The target is a protein-tyrosine-phosphatase from Planctomycetota.

Target sequence: MTKRVLFLCTANYYRSRFAEHLFNHLAQNAGLPWHADSRGLNVDGWGDIGAISRFTVDALHQRGIPVNGQHRHPRALTQEDLDQSHLVVAVKEAEHRRLMAEQFPQWTDRVEYWHIHDIDCAVPDDTIPVLEQHVCDLVQRLSAAEHDGPNRHRAAQQGAC

Starting minibinder sequence: MNLKGKLSADTLTYLVDKYVKDKGEEPSEIDSTPEAVRKFFPDISLENAKRFQKLMEAEVRRSQ

This is the structural model for those sequences.
Amino acid sequence: MTKRVLFLCTANYYRSRFAEHLFNHLAQNAGLPWHADSRGLNVDGWGDIGAISRFTVDALHQRGIPVNGQHRHPRALTQEDLDQSHLVVAVKEAEHRRLMAEQFPQWTDRVEYWHIHDIDCAVPDDTIPVLEQHVCDLVQRLSAAEHDGPNRHRAAQQGAC
Amino acid sequence: MNLKGKLSADTLTYLVDKYVKDKGEEPSEIDSTPEAVRKFFPDISLENAKRFQKLMEAEVRRSQ
């Protein structure tokens, strides 16, 4: 049975989309029985300019990760999304804990919060490497929890991190 | 949308993508100037404009 991790950021356009795709790439290559999806805590009505940030697509392409179909637009977090997830991760506690407390108070302390430094400027050269390290660390942690026996090719996939 | 309050990283990247889409062509160094930002987003705060400018500079470099 495949377990589900849900990545949260504010708009579900940039940060949580990078985490979702990177996680799925690493998990698939490692044979890890986890799948990632993502949602936003404040998906504004900006009008529709695209499904996913160019910064996210470029960062994934630089790492050799194909993005198949810029297919869905940002989606707001629902209670059903939370109830269907085995792990919920918000990428920046300073932004996301308050939004969780406002919308889903019973879940506020059940979310794993990451601490991405200096994302106020949103520059990919500062933001993406830190987010990447957190995703890689998560994949390693979940893989260790799944493995008591032989590991398959985990060392080969670590080059993507 | 409130462009005067502190914007999230997601919102700022959205604004960069909107700027490029509305321009209809590849960005250049003139697109990362304060003048270009204020012309396109006249309601943007100075703090958000500086953050937008840094992102636009990164976008210009990557489009090369």

All the structures and outcomes described here are computed, and none has been measured.

Round 1 tests A9G. Binder A9, in the first helix, rests against target Y14, R15 and A122. Here is the prediction for A9G: binding is down. The variant has no reliable pose to inspect, but glycine removes a methyl group from the interface and tends to loosen a helix, and either effect could be responsible. The starting design remains the running best.

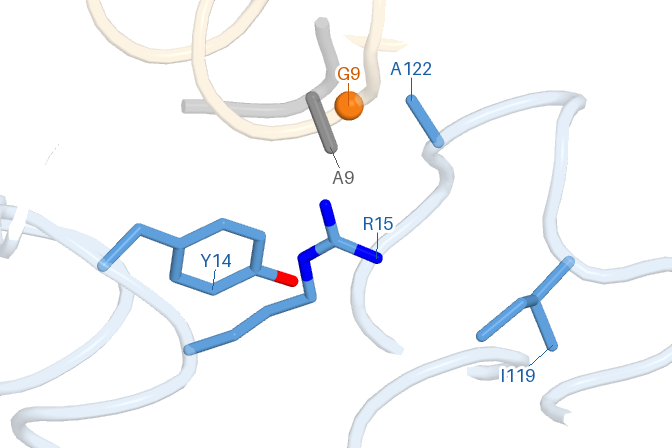
A9G beside target Y14, R15 and A122, with the old side chain in gray, the new one in orange and the target's residues in blue. In every panel, a dashed line is a polar contact in that particular model; the text follows the consensus of the predictions, so the two can differ.

Round 2 tests T13S, one turn along the same helix, where the binder's threonine lies against target Y14 and F55. Versus the running best, T13S is predicted to bind far better. The serine keeps those neighbors, adds target Y13 and forms a hydrogen bond with target S53. Shedding a methyl group probably lets the hydroxyl settle into a narrow space among the aromatic rings. T13S is carried forward.

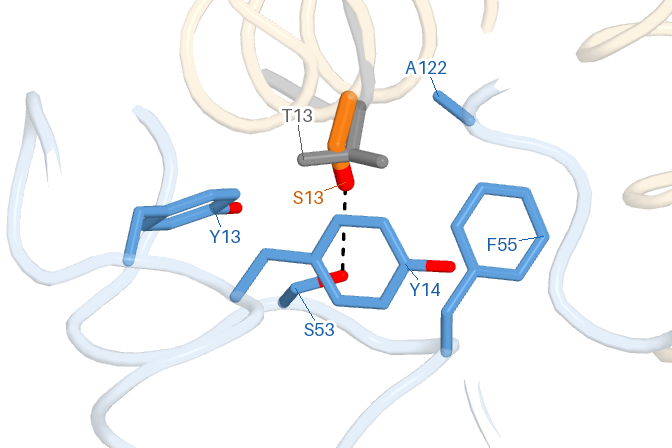
T13S among target Y13, Y14, S53 and F55.

Round 3 tests D10W. Binder D10, in the first helix, touches target C9, A11 and Y14, forms a salt bridge with target R15, and hydrogen-bonds to the backbone of target T10, A11, Y14 and R15. So, the D10W variant versus the running best: the variant is predicted to bind far more weakly. No dependable pose emerges. This stretch of the target is the phosphate-binding loop typical of its enzyme family. A carboxylate suits its backbone NH groups and arginine, whereas tryptophan is uncharged and probably too large to enter.

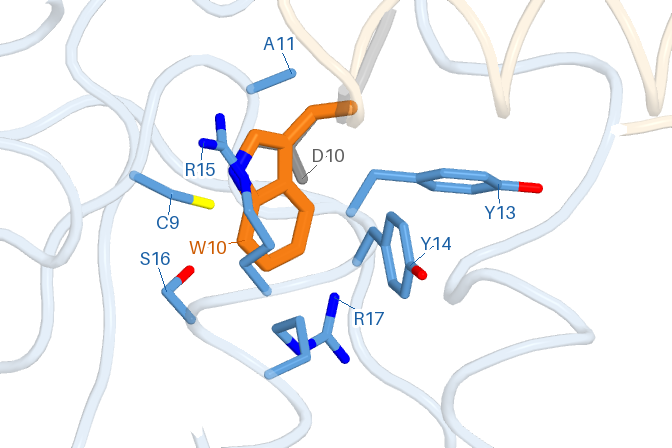
D10W laid onto the earlier design's pose, near target C9, A11, Y14 and R15.

Round 4 tests E59R. Binder E59, in the third helix, forms a salt bridge with target R54 and leans on target F55. Here is the prediction for E59R: binding is up. The arginine lies against both residues, although this brings like charges together, and binder R62 gains a hydrogen bond to target Q62. Its long chain and flat guanidinium group may cover this surface well enough to outweigh the repulsion, though the contacts do not fully explain the gain. E59R joins the running best.

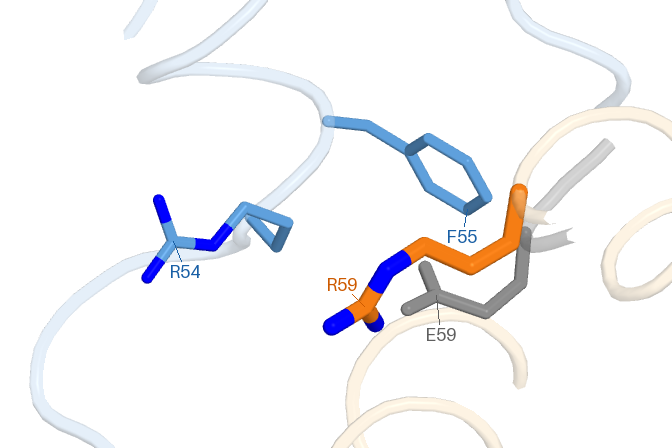
E59R next to target R54 and F55.

Round 5 tests D10Y, replacing the binder aspartate that pairs with target R15 and hydrogen-bonds to the surrounding backbone. Versus the running best, D10Y is predicted to bind far worse. The variant cannot be placed with confidence. Tyrosine offers a hydroxyl, but on a bulky neutral ring that is unlikely to reproduce the interactions of a compact anion.

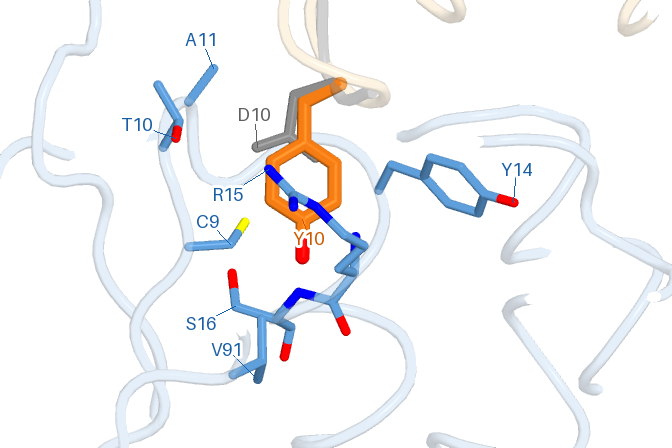
D10Y laid onto the earlier design's pose, near target C9, T10, A11 and R15.

Round 6 tests A9E+T11K. Binder A9 sits against target Y14, R15 and A122, while binder T11, also in the first helix, has no consistent partner. So, the double variant versus the running best: the variant is predicted to bind more weakly. The glutamate gains a salt bridge with target R15 and a hydrogen bond to target T127, and the lysine pairs with target D44 while touching target A11 and W46. However, binder D10 loses its hydrogen bond to the backbone of target Y14, and binder R51 loses a salt bridge with target D120. The new pairs may come at the expense of the existing fit, but neither substitution can be blamed alone.

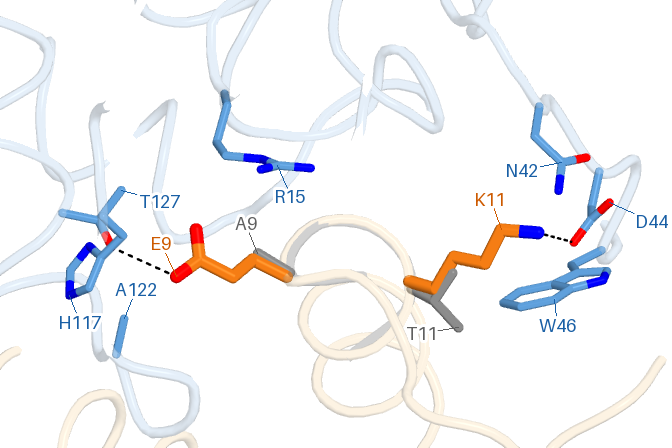
A9E+T11K with target R15, D44, W46 and T127.

Round 7 tests D10Q, again at the binder aspartate held by target R15 and the nearby backbone. Here is the prediction for D10Q: binding is sharply down. Once more, no trustworthy pose results. Glutamine is slimmer than the aromatic replacements and can still form hydrogen bonds, so bulk alone is an unlikely explanation. Together, these variants suggest that the site needs aspartate's negative charge, its short reach, or both.

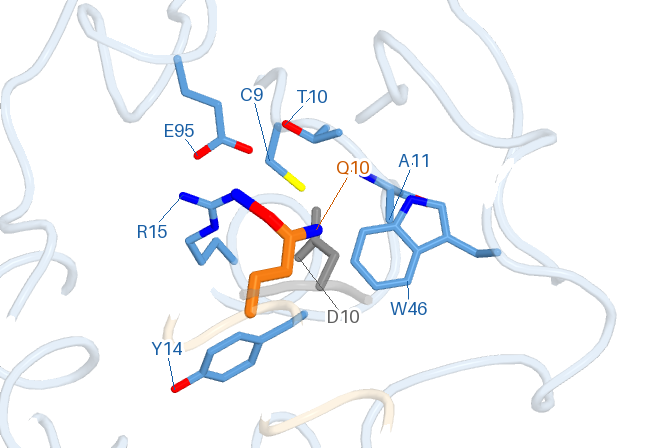
D10Q near target C9, T10, A11 and R15.

Round 8 tests R62Q near the end of the third helix, where the binder's arginine hydrogen-bonds to target Q62. Versus the running best, R62Q is predicted to bind better. The glutamine gives up that bond and nestles against target F55 and D58. A shorter, neutral side chain may fit this edge more easily, and may ease the buildup of positive charge around binder R59 and target R54. R62Q is retained.

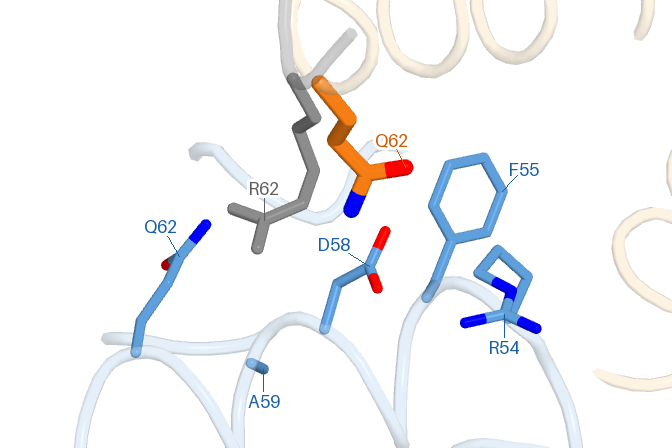
R62Q beside target F55, D58 and Q62.

Round 9 tests L7Y+A58I. Binder L7, in the loop before the first helix, only grazes target D120, and binder A58, in the third helix, touches target F55 and P124. So, the double variant versus the running best: they are predicted to bind about the same. The tyrosine finds no lasting contact, and the isoleucine has the same partners as the alanine. Binder D10 trades a backbone hydrogen bond with target R15 for one with target N12. The added bulk appears to bring no net benefit, although opposing effects could be canceling, and neither substitution is kept.

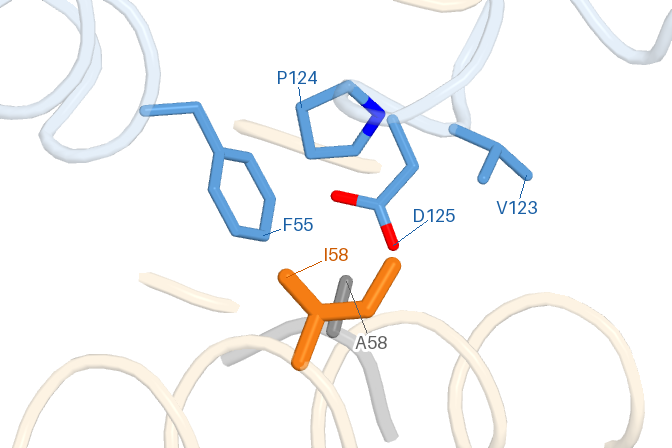
The A58I substitution beside target F55, V123 and P124.

Round 10 tests R59I. Binder R59 lies along target F55 and the similarly charged R54. Here is the prediction for R59I: binding is down. Isoleucine touches both residues without the repulsion, and binder D17 gains a salt bridge with target R54. Yet binder A58 loses contact with target F55, and binder Q62 with target F55 and D58. The short, branched side chain may seat the end of this helix less well than arginine does.

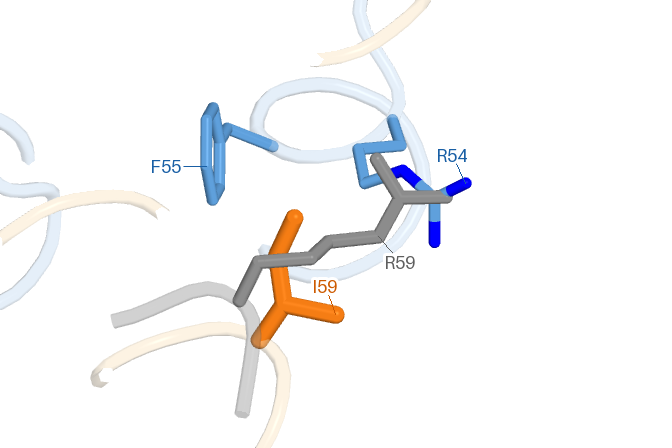
R59I against target R54 and F55.

Round 11 tests K21R. Binder K21, late in the first helix, makes only glancing contact with target D48 and I49. Versus the running best, K21R is predicted to bind about equally well. The arginine hydrogen-bonds to the backbone of target D48 and rests on target I49. Such contacts at the rim probably gain little over interactions with water, and the lysine stays.

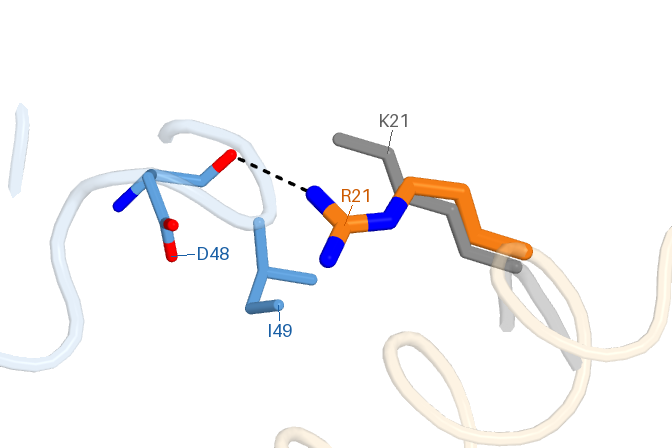
K21R near target D48 and I49.

Round 12 tests L12M. Binder L12, in the first helix, has no persistent contact with the target. So, the L12M variant versus the running best: the prediction is that they bind about the same. Methionine finds no steady partner either, and only scattered contacts change elsewhere. Exchanging similar hydrophobic residues at a position so little engaged would be expected to matter little. Leucine is kept.

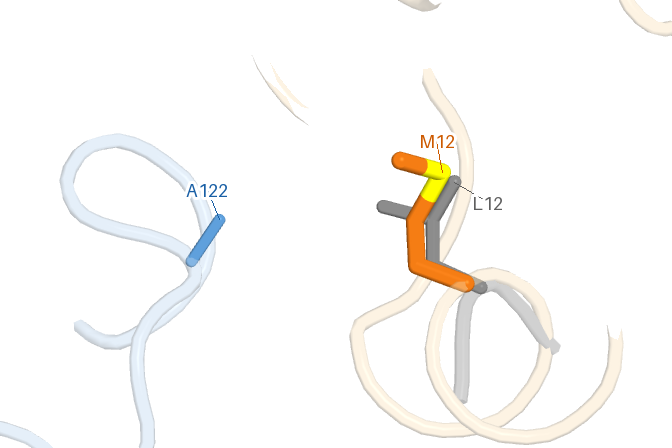
L12M with target A122 nearby.

Round 13 tests S13K. Binder S13 is tucked among target Y13, Y14 and F55 and hydrogen-bonds to target S53. Here is the prediction for S13K: binding is far down. The lysine hydrogen-bonds to target Y14 and reaches target D125 for a salt bridge, but the bond to target S53 disappears and the binder shifts. Binder S8 loses target T10, and binder A9 loses target Y14 and R15. As the comparison with threonine also suggests, this space seems to suit only a very small side chain.

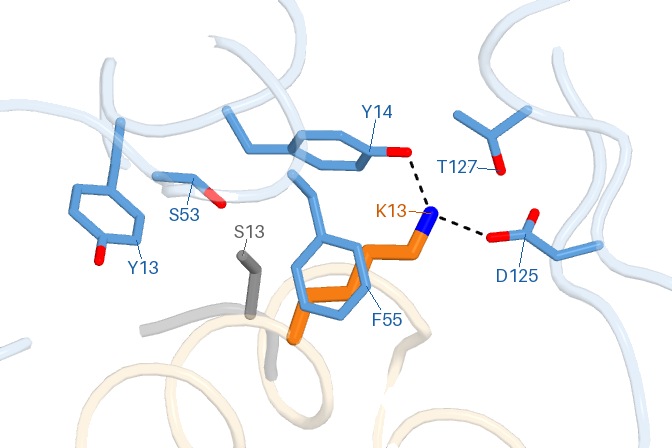
S13K among target Y13, Y14, S53, F55 and D125.

Round 14 tests R59E, putting the original glutamate back where the binder's arginine lies against target R54 and F55. Versus the running best, R59E is predicted to bind far worse. The glutamate touches both residues and restores the salt bridge with target R54, so the contacts do not account for the loss. One possibility is that the wider surface, which includes target D58, favors a positive side chain over a neutral one, and a neutral one over an acid.

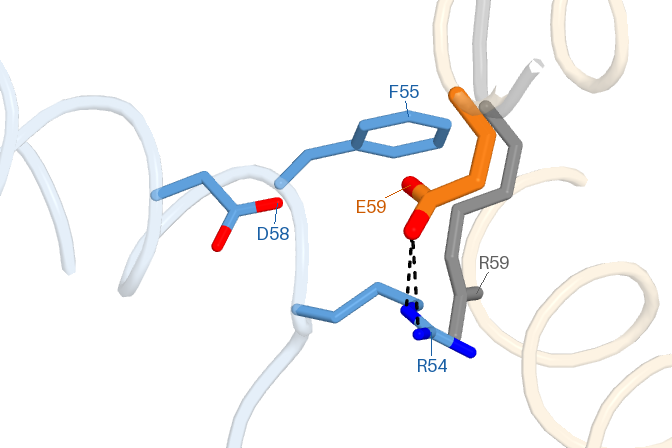
R59E with target R54, F55 and D58.

Round 15 tests K18I. Binder K18, in the first helix, leans on target I49. So, the K18I variant versus the running best: weaker binding is predicted for the variant. Isoleucine keeps that contact, which leaves the decline without a clear structural cause. Lysine may simply suit a partly exposed position, offering hydrocarbon to the target while its charged tip stays in water.

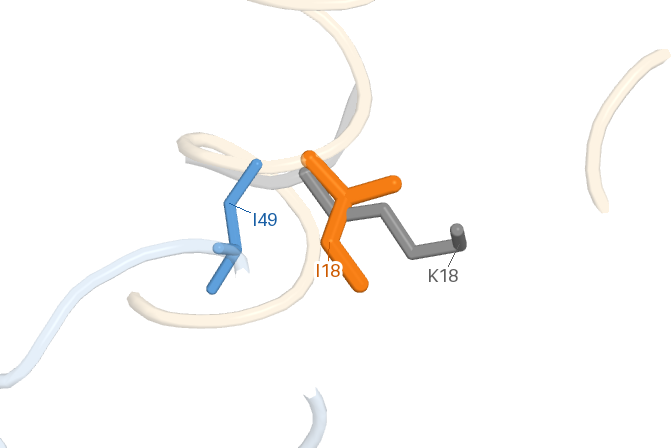
K18I beside target I49.

Round 16 tests L7H, at the binder loop residue that brushes target D120. Here is the prediction for L7H: binding is steeply down. Histidine makes no stable contact with the target, and binder L55 loses touch with target V123. These modest changes do not explain so large a drop. An effect on the shape of the binder's own loop is possible, though tyrosine was tolerated here alongside A58I.

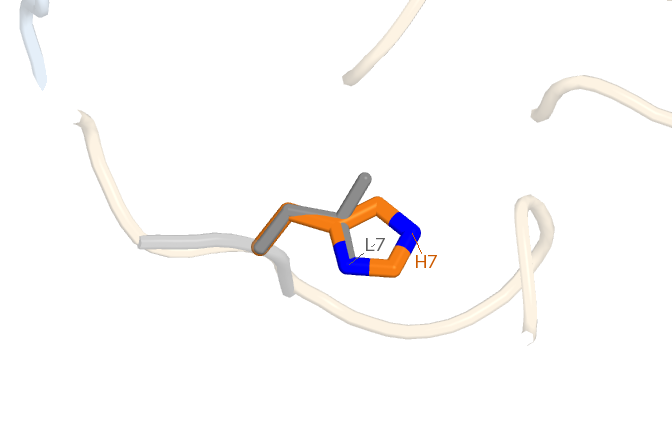
L7H, with no target residue close enough to be drawn.

Round 17 tests L55M. Binder L55, in the third helix, covers a hydrophobic patch formed by target F55, A122 and V123. Versus the running best, L55M is predicted to bind about as well. Methionine meets the same residues, suggesting that the patch accepts either nonpolar side chain of this size. The running best is unchanged.

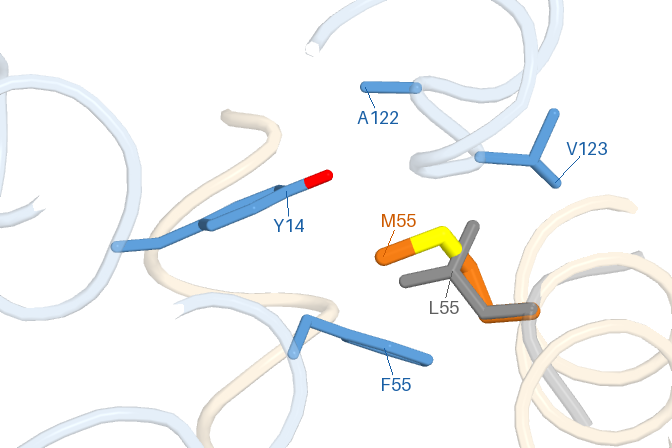
L55M against target F55, A122 and V123.

Round 18 tests A9V+D17K, both in the first helix. Binder A9 contacts target Y14, R15 and A122, and binder D17 lies against target Y13, hydrogen-bonding to it and to the backbone of target R54. So, the double variant versus the running best: the variant is predicted to bind much more weakly. Its position on the target is left uncertain. Valine may crowd the space that alanine fills, and lysine cannot accept hydrogen bonds as aspartate does, but their separate effects are unknown.

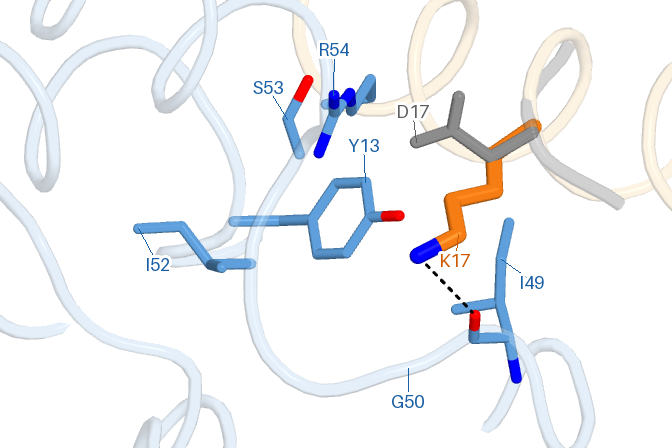
The D17K substitution near target Y13, S53 and R54.

Round 19 tests Y14Q+L55Y. Binder Y14, in the first helix, touches target Y13, W46 and I49 and hydrogen-bonds to the backbone of target G47, while binder L55 rests on target F55, A122 and V123. Here is the prediction for Y14Q+L55Y: binding is up. The glutamine keeps only target Y13 and I49, but binder K18 now reaches target W46. The new tyrosine spreads across target F55, V123 and P124 and hydrogen-bonds to the backbone of target A122. A ring with a polar tip plausibly suits a hydrophobic patch edged by backbone, although the gain cannot be assigned to either substitution alone. Both are carried forward.

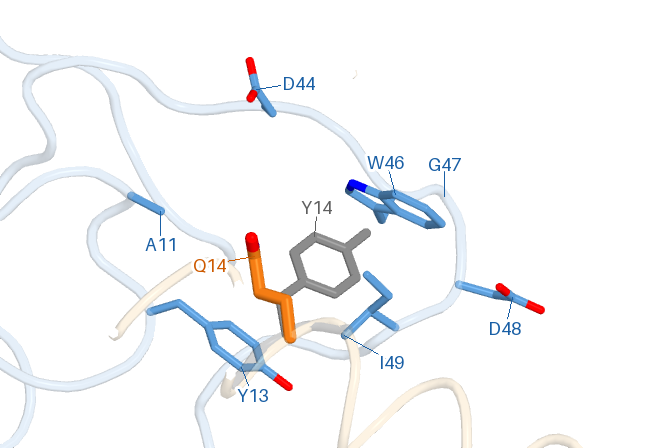
The Y14Q substitution near target Y13, W46, G47 and I49.

The best design overall is therefore T13S+Y14Q+L55Y+E59R+R62Q. It has a confidently modelled interface and is predicted to bind far better than the starting design.

Final sequence: MNLKGKLSADTLSQLVDKYVKDKGEEPSEIDSTPEAVRKFFPDISLENAKRFQKYMEARVRQSQ

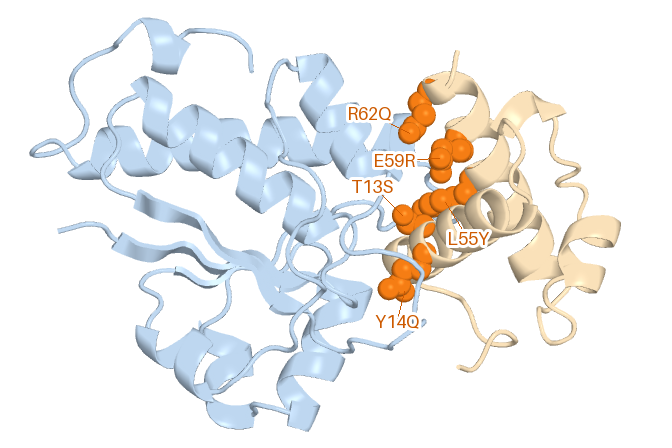
The final complex, with the target in pale blue, the binder in pale orange and the side chains that differ from the start as orange spheres.

Against this target, the predictions favor a first helix that places a small acid, binder D10, against target R15 and the backbone of the preceding loop. They favor small residues beside it: alanine at binder position 9, and serine at position 13 to reach target S53. Farther along, binder D17 hydrogen-bonds to target Y13 and the backbone of target R54, while lysine at binder position 18 lies against target W46 and I49.

On the third helix, the predictions favor covering target F55 and its neighbors. Binder position 55 accepts leucine or methionine, and tyrosine does better when paired with glutamine at binder position 14. Arginine is preferred at binder position 59 despite the nearby target R54, and glutamine at binder position 62.

The predictions argue against neutral or bulky replacements for binder D10, and against glycine at binder position 9, lysine at 13, glutamate or isoleucine at 59, isoleucine at 18 and histidine at 7. They also discourage adding salt bridges for their own sake, since several variants gain one and are still predicted to bind more weakly than the design they came from.